# Nanobody substitutions against an IS200-like transposase domain

The target is a transposase IS200-like domain-containing protein from Campylobacterota, possibly just one domain of it. The site is a mostly helical surface where aromatic side chains lie among acidic residues and lysines. Every structure and binding effect described here is computed, and none is measured.

Target sequence: MPRRPRIEIAGYYYIINRGVDKMNIFRHPDDYEYFEELMCFYMKSYEITLHNYCLMSNHYHLLIETSTGNLSTFMRQLNMNYAIYYNKKYKRTGHLWQGRLGRIHVENRKEFISNRRNWNW

Starting nanobody: EVQLVESGGGLVQAGGSLRLFCAASGFTLSGRFMAWLRQAPGKRREWVALIFHGEIPLYADSVKDRFTISRDNAKNTVSLQMNSLKPEDTAIYFCARPGLMADDLWGQGTQVTVSS

Structure prediction before any mutation:
Amino acid sequence: MPRRPRIEIAGYYYIINRGVDKMNIFRHPDDYEYFEELMCFYMKSYEITLHNYCLMSNHYHLLIETSTGNLSTFMRQLNMNYAIYYNKKYKRTGHLWQGRLGRIHVENRKEFISNRRNWNW
Amino acid sequence: EVQLVESGGGLVQAGGSLRLFCAASGFTLSGRFMAWLRQAPGKRREWVALIFHGEIPLYADSVKDRFTISRDNAKNTVSLQMNSLKPEDTAIYFCARPGLMADDLWGQGTQVTVSS
Repeated sequence: MPRRPRIEIAGYYYIINRGVDKMNIFRHPDDYEYFEELMCFYMKSYEITLHNYCLMSNHYHLLIETSTGNLSTFMRQLNMNYAIYYNKKYKRTGHLWQGRLGRIHVENRKEFISNRRNWNW
Repeated sequence: EVQLVESGGGLVQAGGSLRLFCAASGFTLSGRFMAWLRQAPGKRREWVALIFHGEIPLYADSVKDRFTISRDNAKNTVSLQMNSLKPEDTAIYFCARPGLMADDLWGQGTQVTVSS
């Protein structure tokens, strides 16, 4: 079957993103902190509710809720601004993020709560 | 008690300058993500300038190159230097400590009025 077009709807999402070539996207404590600050700013800007998250050295996971179907814009800003910071800090060029962003839309609150209980990062 | 208090607002003619200050008590501002926001009459509150833990600033397009955010760790303050002020900058300006998983901390705000 052909790949389904991306649909931006309000709701609950599990988000996974990772660096290209198995790169560590967080190398120093300051990198984690900056990413958290960008999360804070862009989540407030796009009215995203953060339910849980995990930052690993080479990938991150977000459990979030959107109210306006603005997930793509939020993800683009977050990932782009972190990549600019990372590439400048480590004197690197090229894409930081792997091209396939993992995300899962959850159809209702009961399903979302069940997925939270089974969250293994 | 944990508190943010803004000061430095007032009336100024278009083209003029003001410097706002935000004093923190009950916690240390050093290394903290801090923000200035504003709310004009009849409008939603909007962010103006941010300062991240590494002293990295970010500005709204409407104020870029006119406003400068900075931090004074010795005085435990964040400031906003506002140059080339326009009537559109008229608003109540708020200092905030944004929270990721915790609540935001807000000051009560300081009025800035720019006359034509």

Numbering is sequential along each chain and follows no antibody scheme. At the start, the binder's F33, W47, L50 and L58 surround target F41. CDR2 lies over target Y34 and E37, while CDR3 reaches target C40, K44 and Y53. Each candidate is built on, and compared with, the best design so far.

## F to L at position 33

The binder's F33, in CDR1, rests against target E37, C40 and F41. With leucine there, predicted affinity falls. L33 gains a backbone hydrogen bond to target E37 but no longer reaches F41, so this pose probably benefits from the larger aromatic ring.

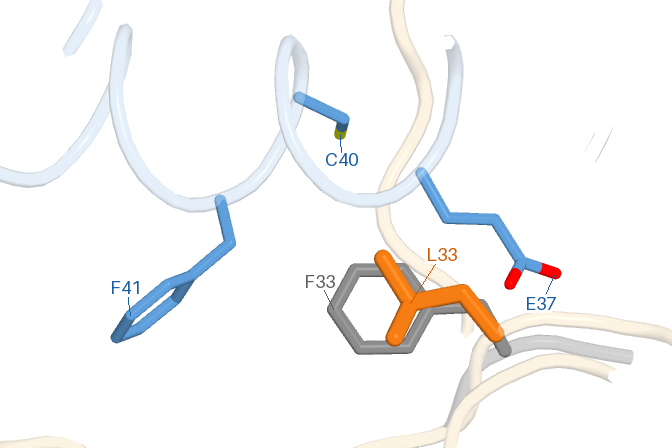
F to L at position 33 beside target E37, C40 and F41, with the old side chain gray, the new one orange and target residues blue. These views use one predicted model apiece and draw its polar contacts as dashes; the description keeps to bonds found in a majority of the models.

## G to S at position 99

In CDR3, G99 hydrogen-bonds through its backbone to target K44. Serine is predicted to be beneficial and is carried forward. The contact is unchanged and does not explain the gain, though serine may make the loop less flexible.

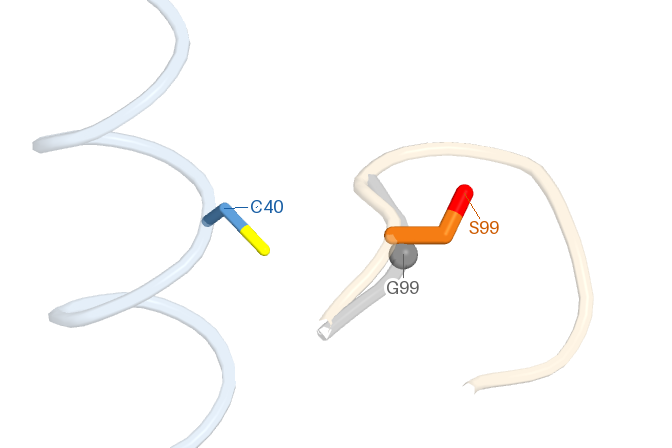
G to S at position 99, near target C40.

## G to Y at position 54, P to I at position 98

G54 in CDR2 has no steady contact, and P98 in CDR3 leans on target K44. Predicted affinity decreases sharply. No reliable binding arrangement emerges, leaving no contacts to show which substitution is responsible.

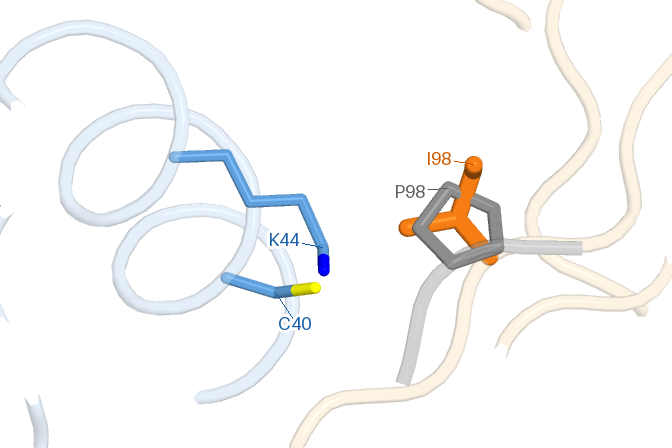
P to I at position 98, with target C40 and K44.

## L to V at position 50, F to I at position 52, L to K at position 100, D to N at position 104

The binder's L50 touches target F41, and its F52 covers target Y34, E37 and L38. L100 sits among target E36, M39, C40, L50 and Y53, while D104 forms a salt bridge with target K44. The set is predicted to be strongly deleterious.

The pose shifts, although V50 and I52 keep their partners. K100 pairs with target E36 and touches W119 but leaves the other hydrophobic residues, and neutral N104 loses the salt bridge. Either loss could contribute.

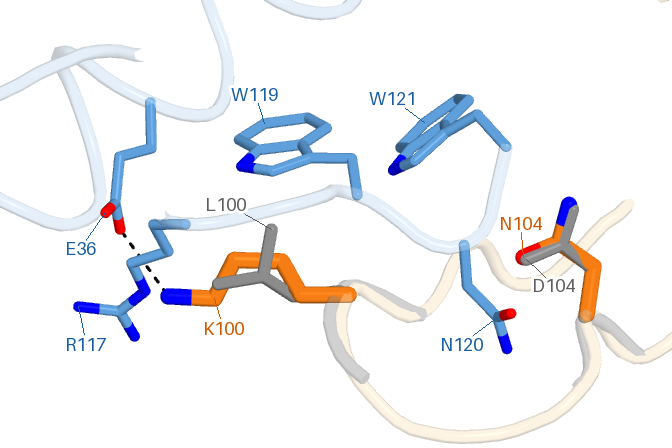
L to K at position 100 and D to N at position 104 near target E36, W119 and W121, with the old binder laid onto the new pose.

## L to F at position 100

L100 occupies the largely hydrophobic patch around target M39, C40 and Y53. Phenylalanine is predicted to be harmful. It keeps most contacts but loses target M39, suggesting that the ring fits less well in this pose.

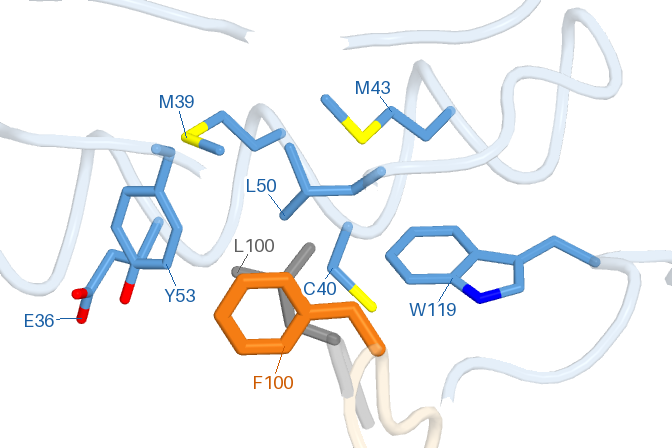
L to F at position 100, among target E36, M39, C40, L50 and Y53.

## L to I at position 58

L58 in CDR2 lies against target F41. Predicted affinity decreases with isoleucine, which makes no steady contact. Branching closer to the backbone probably keeps it from reaching the ring here.

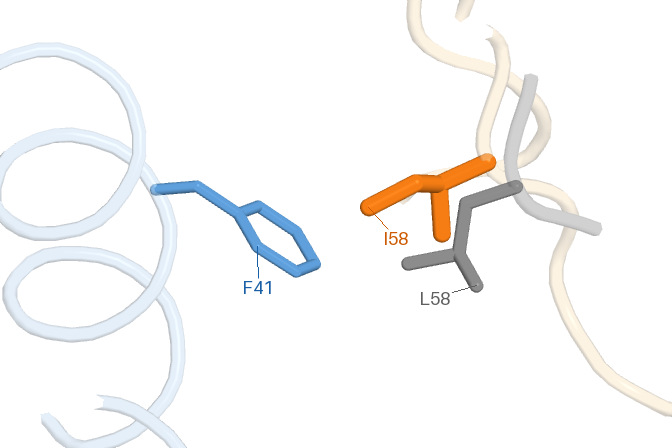
L to I at position 58, beside target F41.

## G to R at position 31, H to S at position 53

G31 in CDR1 only grazes target E33 and E37. H53 in CDR2 contacts target D30, E33 and Y34 and hydrogen-bonds to E37. Predicted affinity rises, and both substitutions join the best design so far.

R31 forms salt bridges with target D30 and E33, while the smaller S53 preserves the hydrogen bonds to E37. Positive charge plausibly suits this acidic edge, but neither substitution is tested alone.

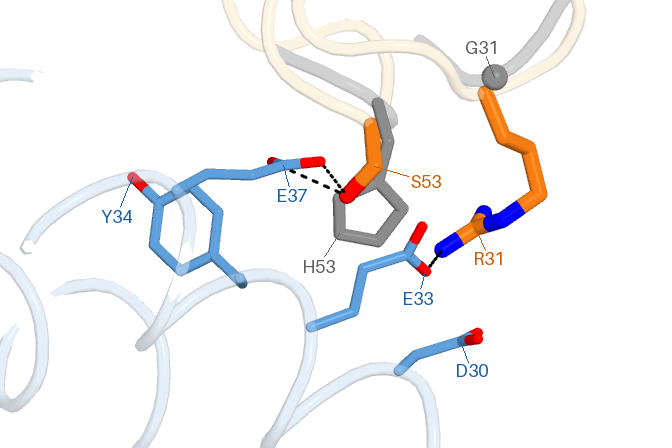
G to R at position 31 and H to S at position 53, with target D30, E33, Y34 and E37.

## M to I at position 34, P to I at position 98, L to M at position 100, M to R at position 101

The binder's M34 has no steady contact, and P98 now touches target K44 and W121. L100 and M101 both rest on target L50 and Y53. Predicted affinity falls steeply.

In a shifted pose, I34 still makes no contact and I98 loses both partners. R101 forms a salt bridge with target E36, but it and M100 leave the hydrophobic patch, a likely part of the cost.

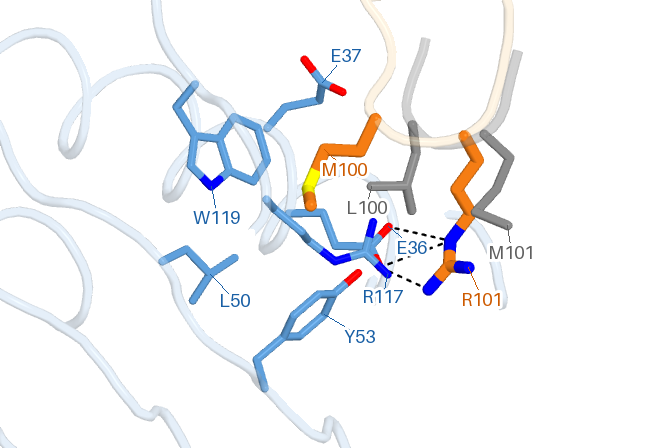
L to M at position 100 and M to R at position 101 near target E36, L50 and Y53, with the old binder laid onto the new pose.

## L to I at position 58, L to F at position 100

These leucines contact target F41 and the patch around M39, respectively. Replacing both is predicted to be very harmful. I58 only brushes target Y42. F100 reaches target W119, but the binder's M101 loses target L50 and Y53, so the ring may displace its neighbor.

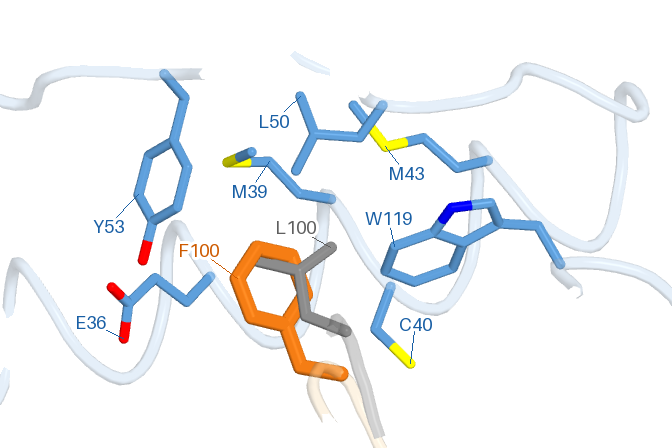
L to F at position 100, with target M39, C40, L50, Y53 and W119.

## G to Y at position 54, P to I at position 98, with R31 and S53 present

G54 still lacks a partner, while P98 contacts target K44 and W121. Predicted affinity again decreases greatly. Y54 reaches target Y34 and Y85, but I98 loses W121 and the binder's M101 loses target Y53. Removing the rigid proline may unsettle CDR3, though the two effects are not separated.

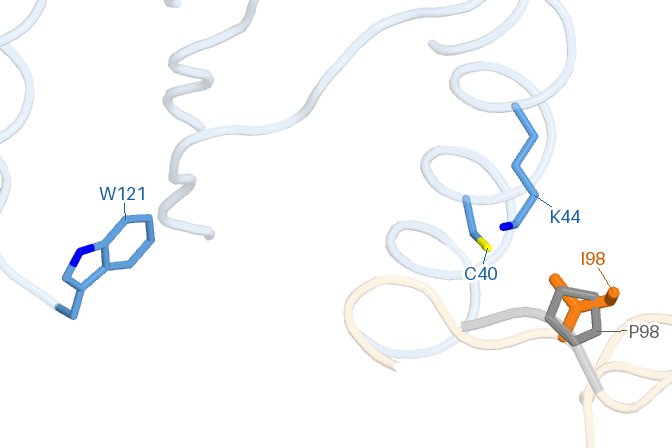
P to I at position 98, beside target C40, K44 and W121.

## F to H at position 52, S to H at position 53, P to V at position 98, L to M at position 100

F52 covers target Y34, E37, L38 and F41, and S53 hydrogen-bonds to E37. P98 touches target K44 and W121, and L100 fills the hydrophobic patch. The combination is predicted to be highly deleterious. With two loops altered and no dependable pose, the cause is unresolved.

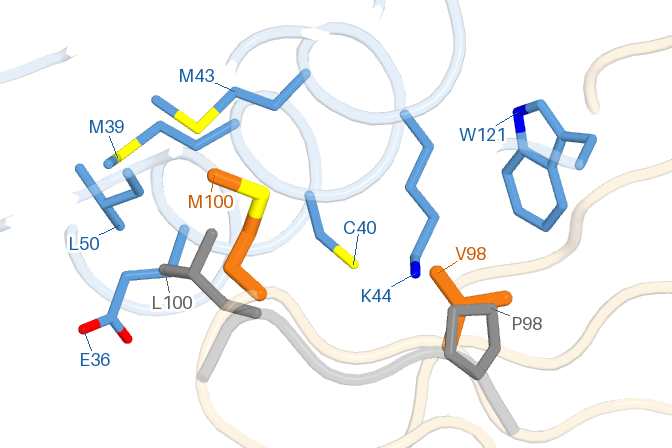
L to M at position 100 and P to V at position 98 near target M39, C40, K44 and W121, with the variant laid onto the earlier pose.

## F to T at position 52, G to Y at position 54, L to I at position 58, L to F at position 100

F52 and L58 both contact target F41, G54 has no partner, and L100 lies against target M39, C40 and Y53. Predicted affinity increases, and all four substitutions are kept.

The pose shifts. T52 hydrogen-bonds to target Y34, Y54 lies against target Y34, Y85, K88 and K89, and I58 finds target N81. F100 packs into the patch, reaching target W119, and makes backbone hydrogen bonds to E37 and R117. The binder's F33 trades target C40 and F41 for Y34 and L38, and its R31 loses target E33.

Three of these substitutions appear in earlier losing candidates. Shrinking residue 52 may permit an arrangement that suits them, but no candidate isolates that effect.

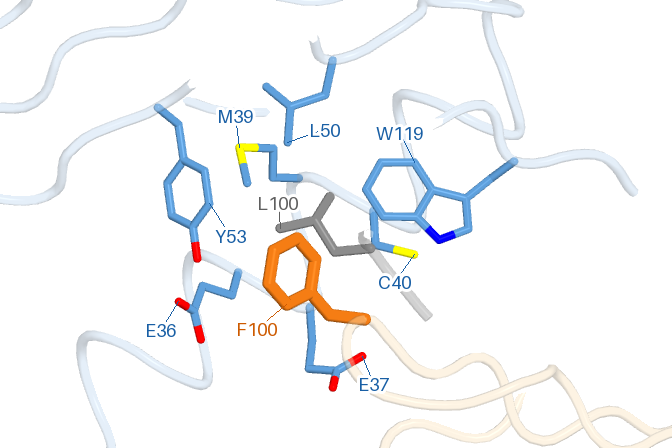
L to F at position 100, with target E37, M39, C40, Y53 and W119.

## S to R at position 53, D to A at position 104

S53 now only skims target Y34, while D104 pairs with target K44. Predicted affinity falls substantially. R53 gains salt bridges with target E33 and E37, but A104 cannot make one with K44. The binder's L37 and P98 also lose target W121. These losses apparently outweigh the new charge pairs.

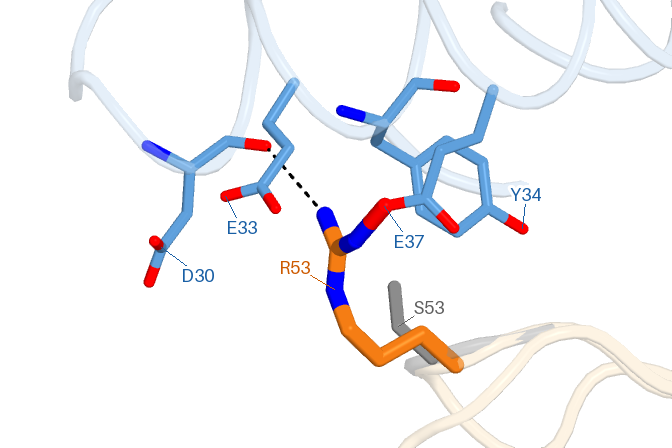
S to R at position 53, facing target D30, E33, Y34 and E37.

## T to D at position 52, S to P at position 99

T52 hydrogen-bonds to target Y34, and S99 lightly touches target E37, C40, K44 and W119. The pair is predicted to be severely harmful, and no trustworthy pose results. Aspartate near an acidic surface or a proline constraining CDR3 could be responsible.

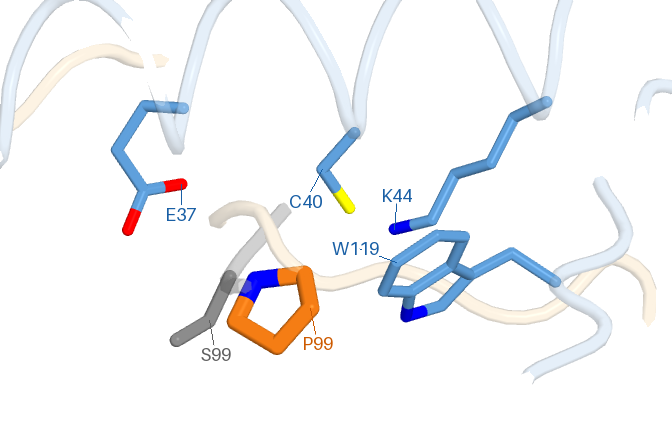
S to P at position 99 near target E37, C40, K44 and W119, with the variant laid onto the earlier pose.

## I to V at position 58, F to I at position 100

I58 contacts target N81, and F100 spans the patch from target M39 to W119. With the smaller residues, predicted affinity decreases. V58 hardly reaches N81, and I100 loses target M39 and Y53, suggesting that this pose needs more bulk at one or both positions.

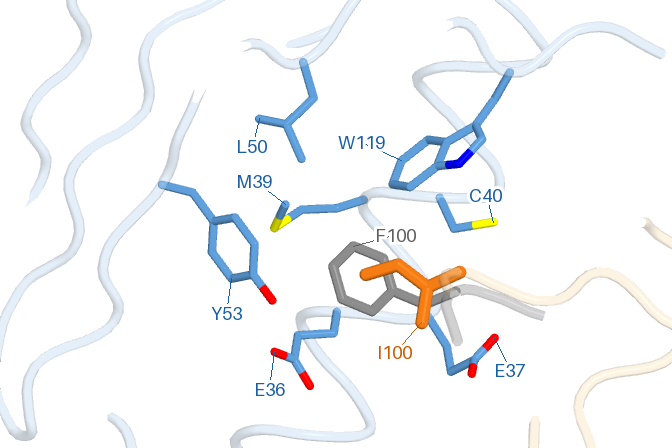
F to I at position 100, among target M39, C40, Y53 and W119.

## R to K at position 31, Y to K at position 54, P to R at position 98, F to Y at position 100

R31 pairs with target D30, Y54 lies by target K88 and K89, P98 touches target W121, and F100 fills the patch. Predicted affinity falls drastically, with no credible pose. Lysine at position 54 might repel the target's lysines, but no contacts are available to support this.

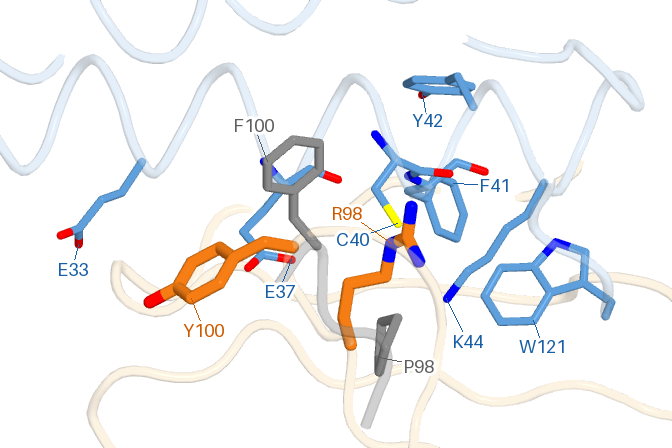
F to Y at position 100 and P to R at position 98 near target C40, K44 and W121, with the variant laid onto the earlier pose.

## Y to D at position 54, S to N at position 99

Y54 contacts target Y34, Y85, K88 and K89, whereas S99 makes only glancing contacts. The change is predicted to be deleterious. N99 remains peripheral, and D54 hydrogen-bonds to target Y34 but loses the other three partners. The ring's broad packing probably matters more than an opposite charge near the lysines.

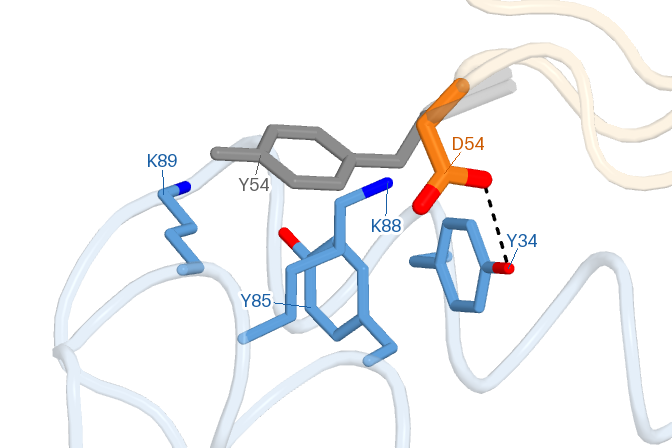
Y to D at position 54, with target Y34, Y85, K88 and K89.

## The resulting design

The best design overall carries R31, T52, S53, Y54, I58, S99 and F100. Its predicted affinity is far above that of the start, and its interface is modelled with confidence.

Final nanobody: EVQLVESGGGLVQAGGSLRLFCAASGFTLSRRFMAWLRQAPGKRREWVALITSYEIPIYADSVKDRFTISRDNAKNTVSLQMNSLKPEDTAIYFCARPSFMADDLWGQGTQVTVSS

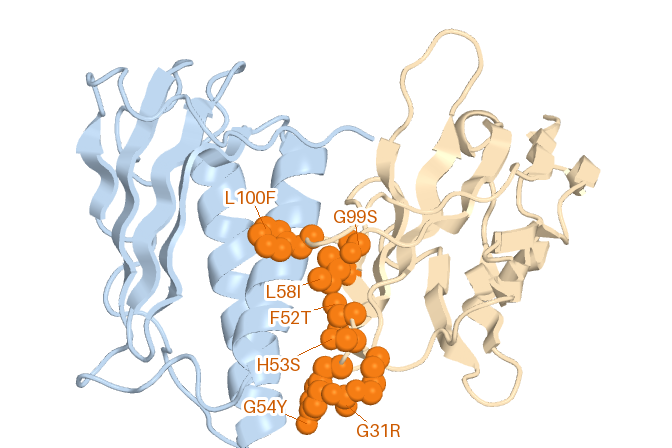
The whole final complex, with the target pale blue, the binder pale orange and side chains that differ from the start as orange spheres.

## What this target wants from a binder

The predictions favor a hydrophobic residue at binder position 100, against target M39, C40 and Y53: leucine in the starting pose and phenylalanine in the final one. That final pose pairs a small polar T52 with an aromatic Y54 around target Y34, with I56 and I58 extending toward target Y85 and N81. The binder's F33 covers target Y34 and L38, its W47 and L50 cover target F41, and its L37, P98 and W106 meet target W121. At the edges, the predictions favor R31 opposite target D30 and D104 opposite target K44, along with serine at position 99.

They argue against shrinking F33, trading hydrophobic CDR3 contacts for charges, or replacing Y54 with a charged residue. Every candidate that replaces P98 or D104 suffers a large predicted loss, although always alongside other substitutions. Side-chain preferences here appear to depend on the pose, so a substitution that lowers predicted affinity alone can still belong in a favorable combination.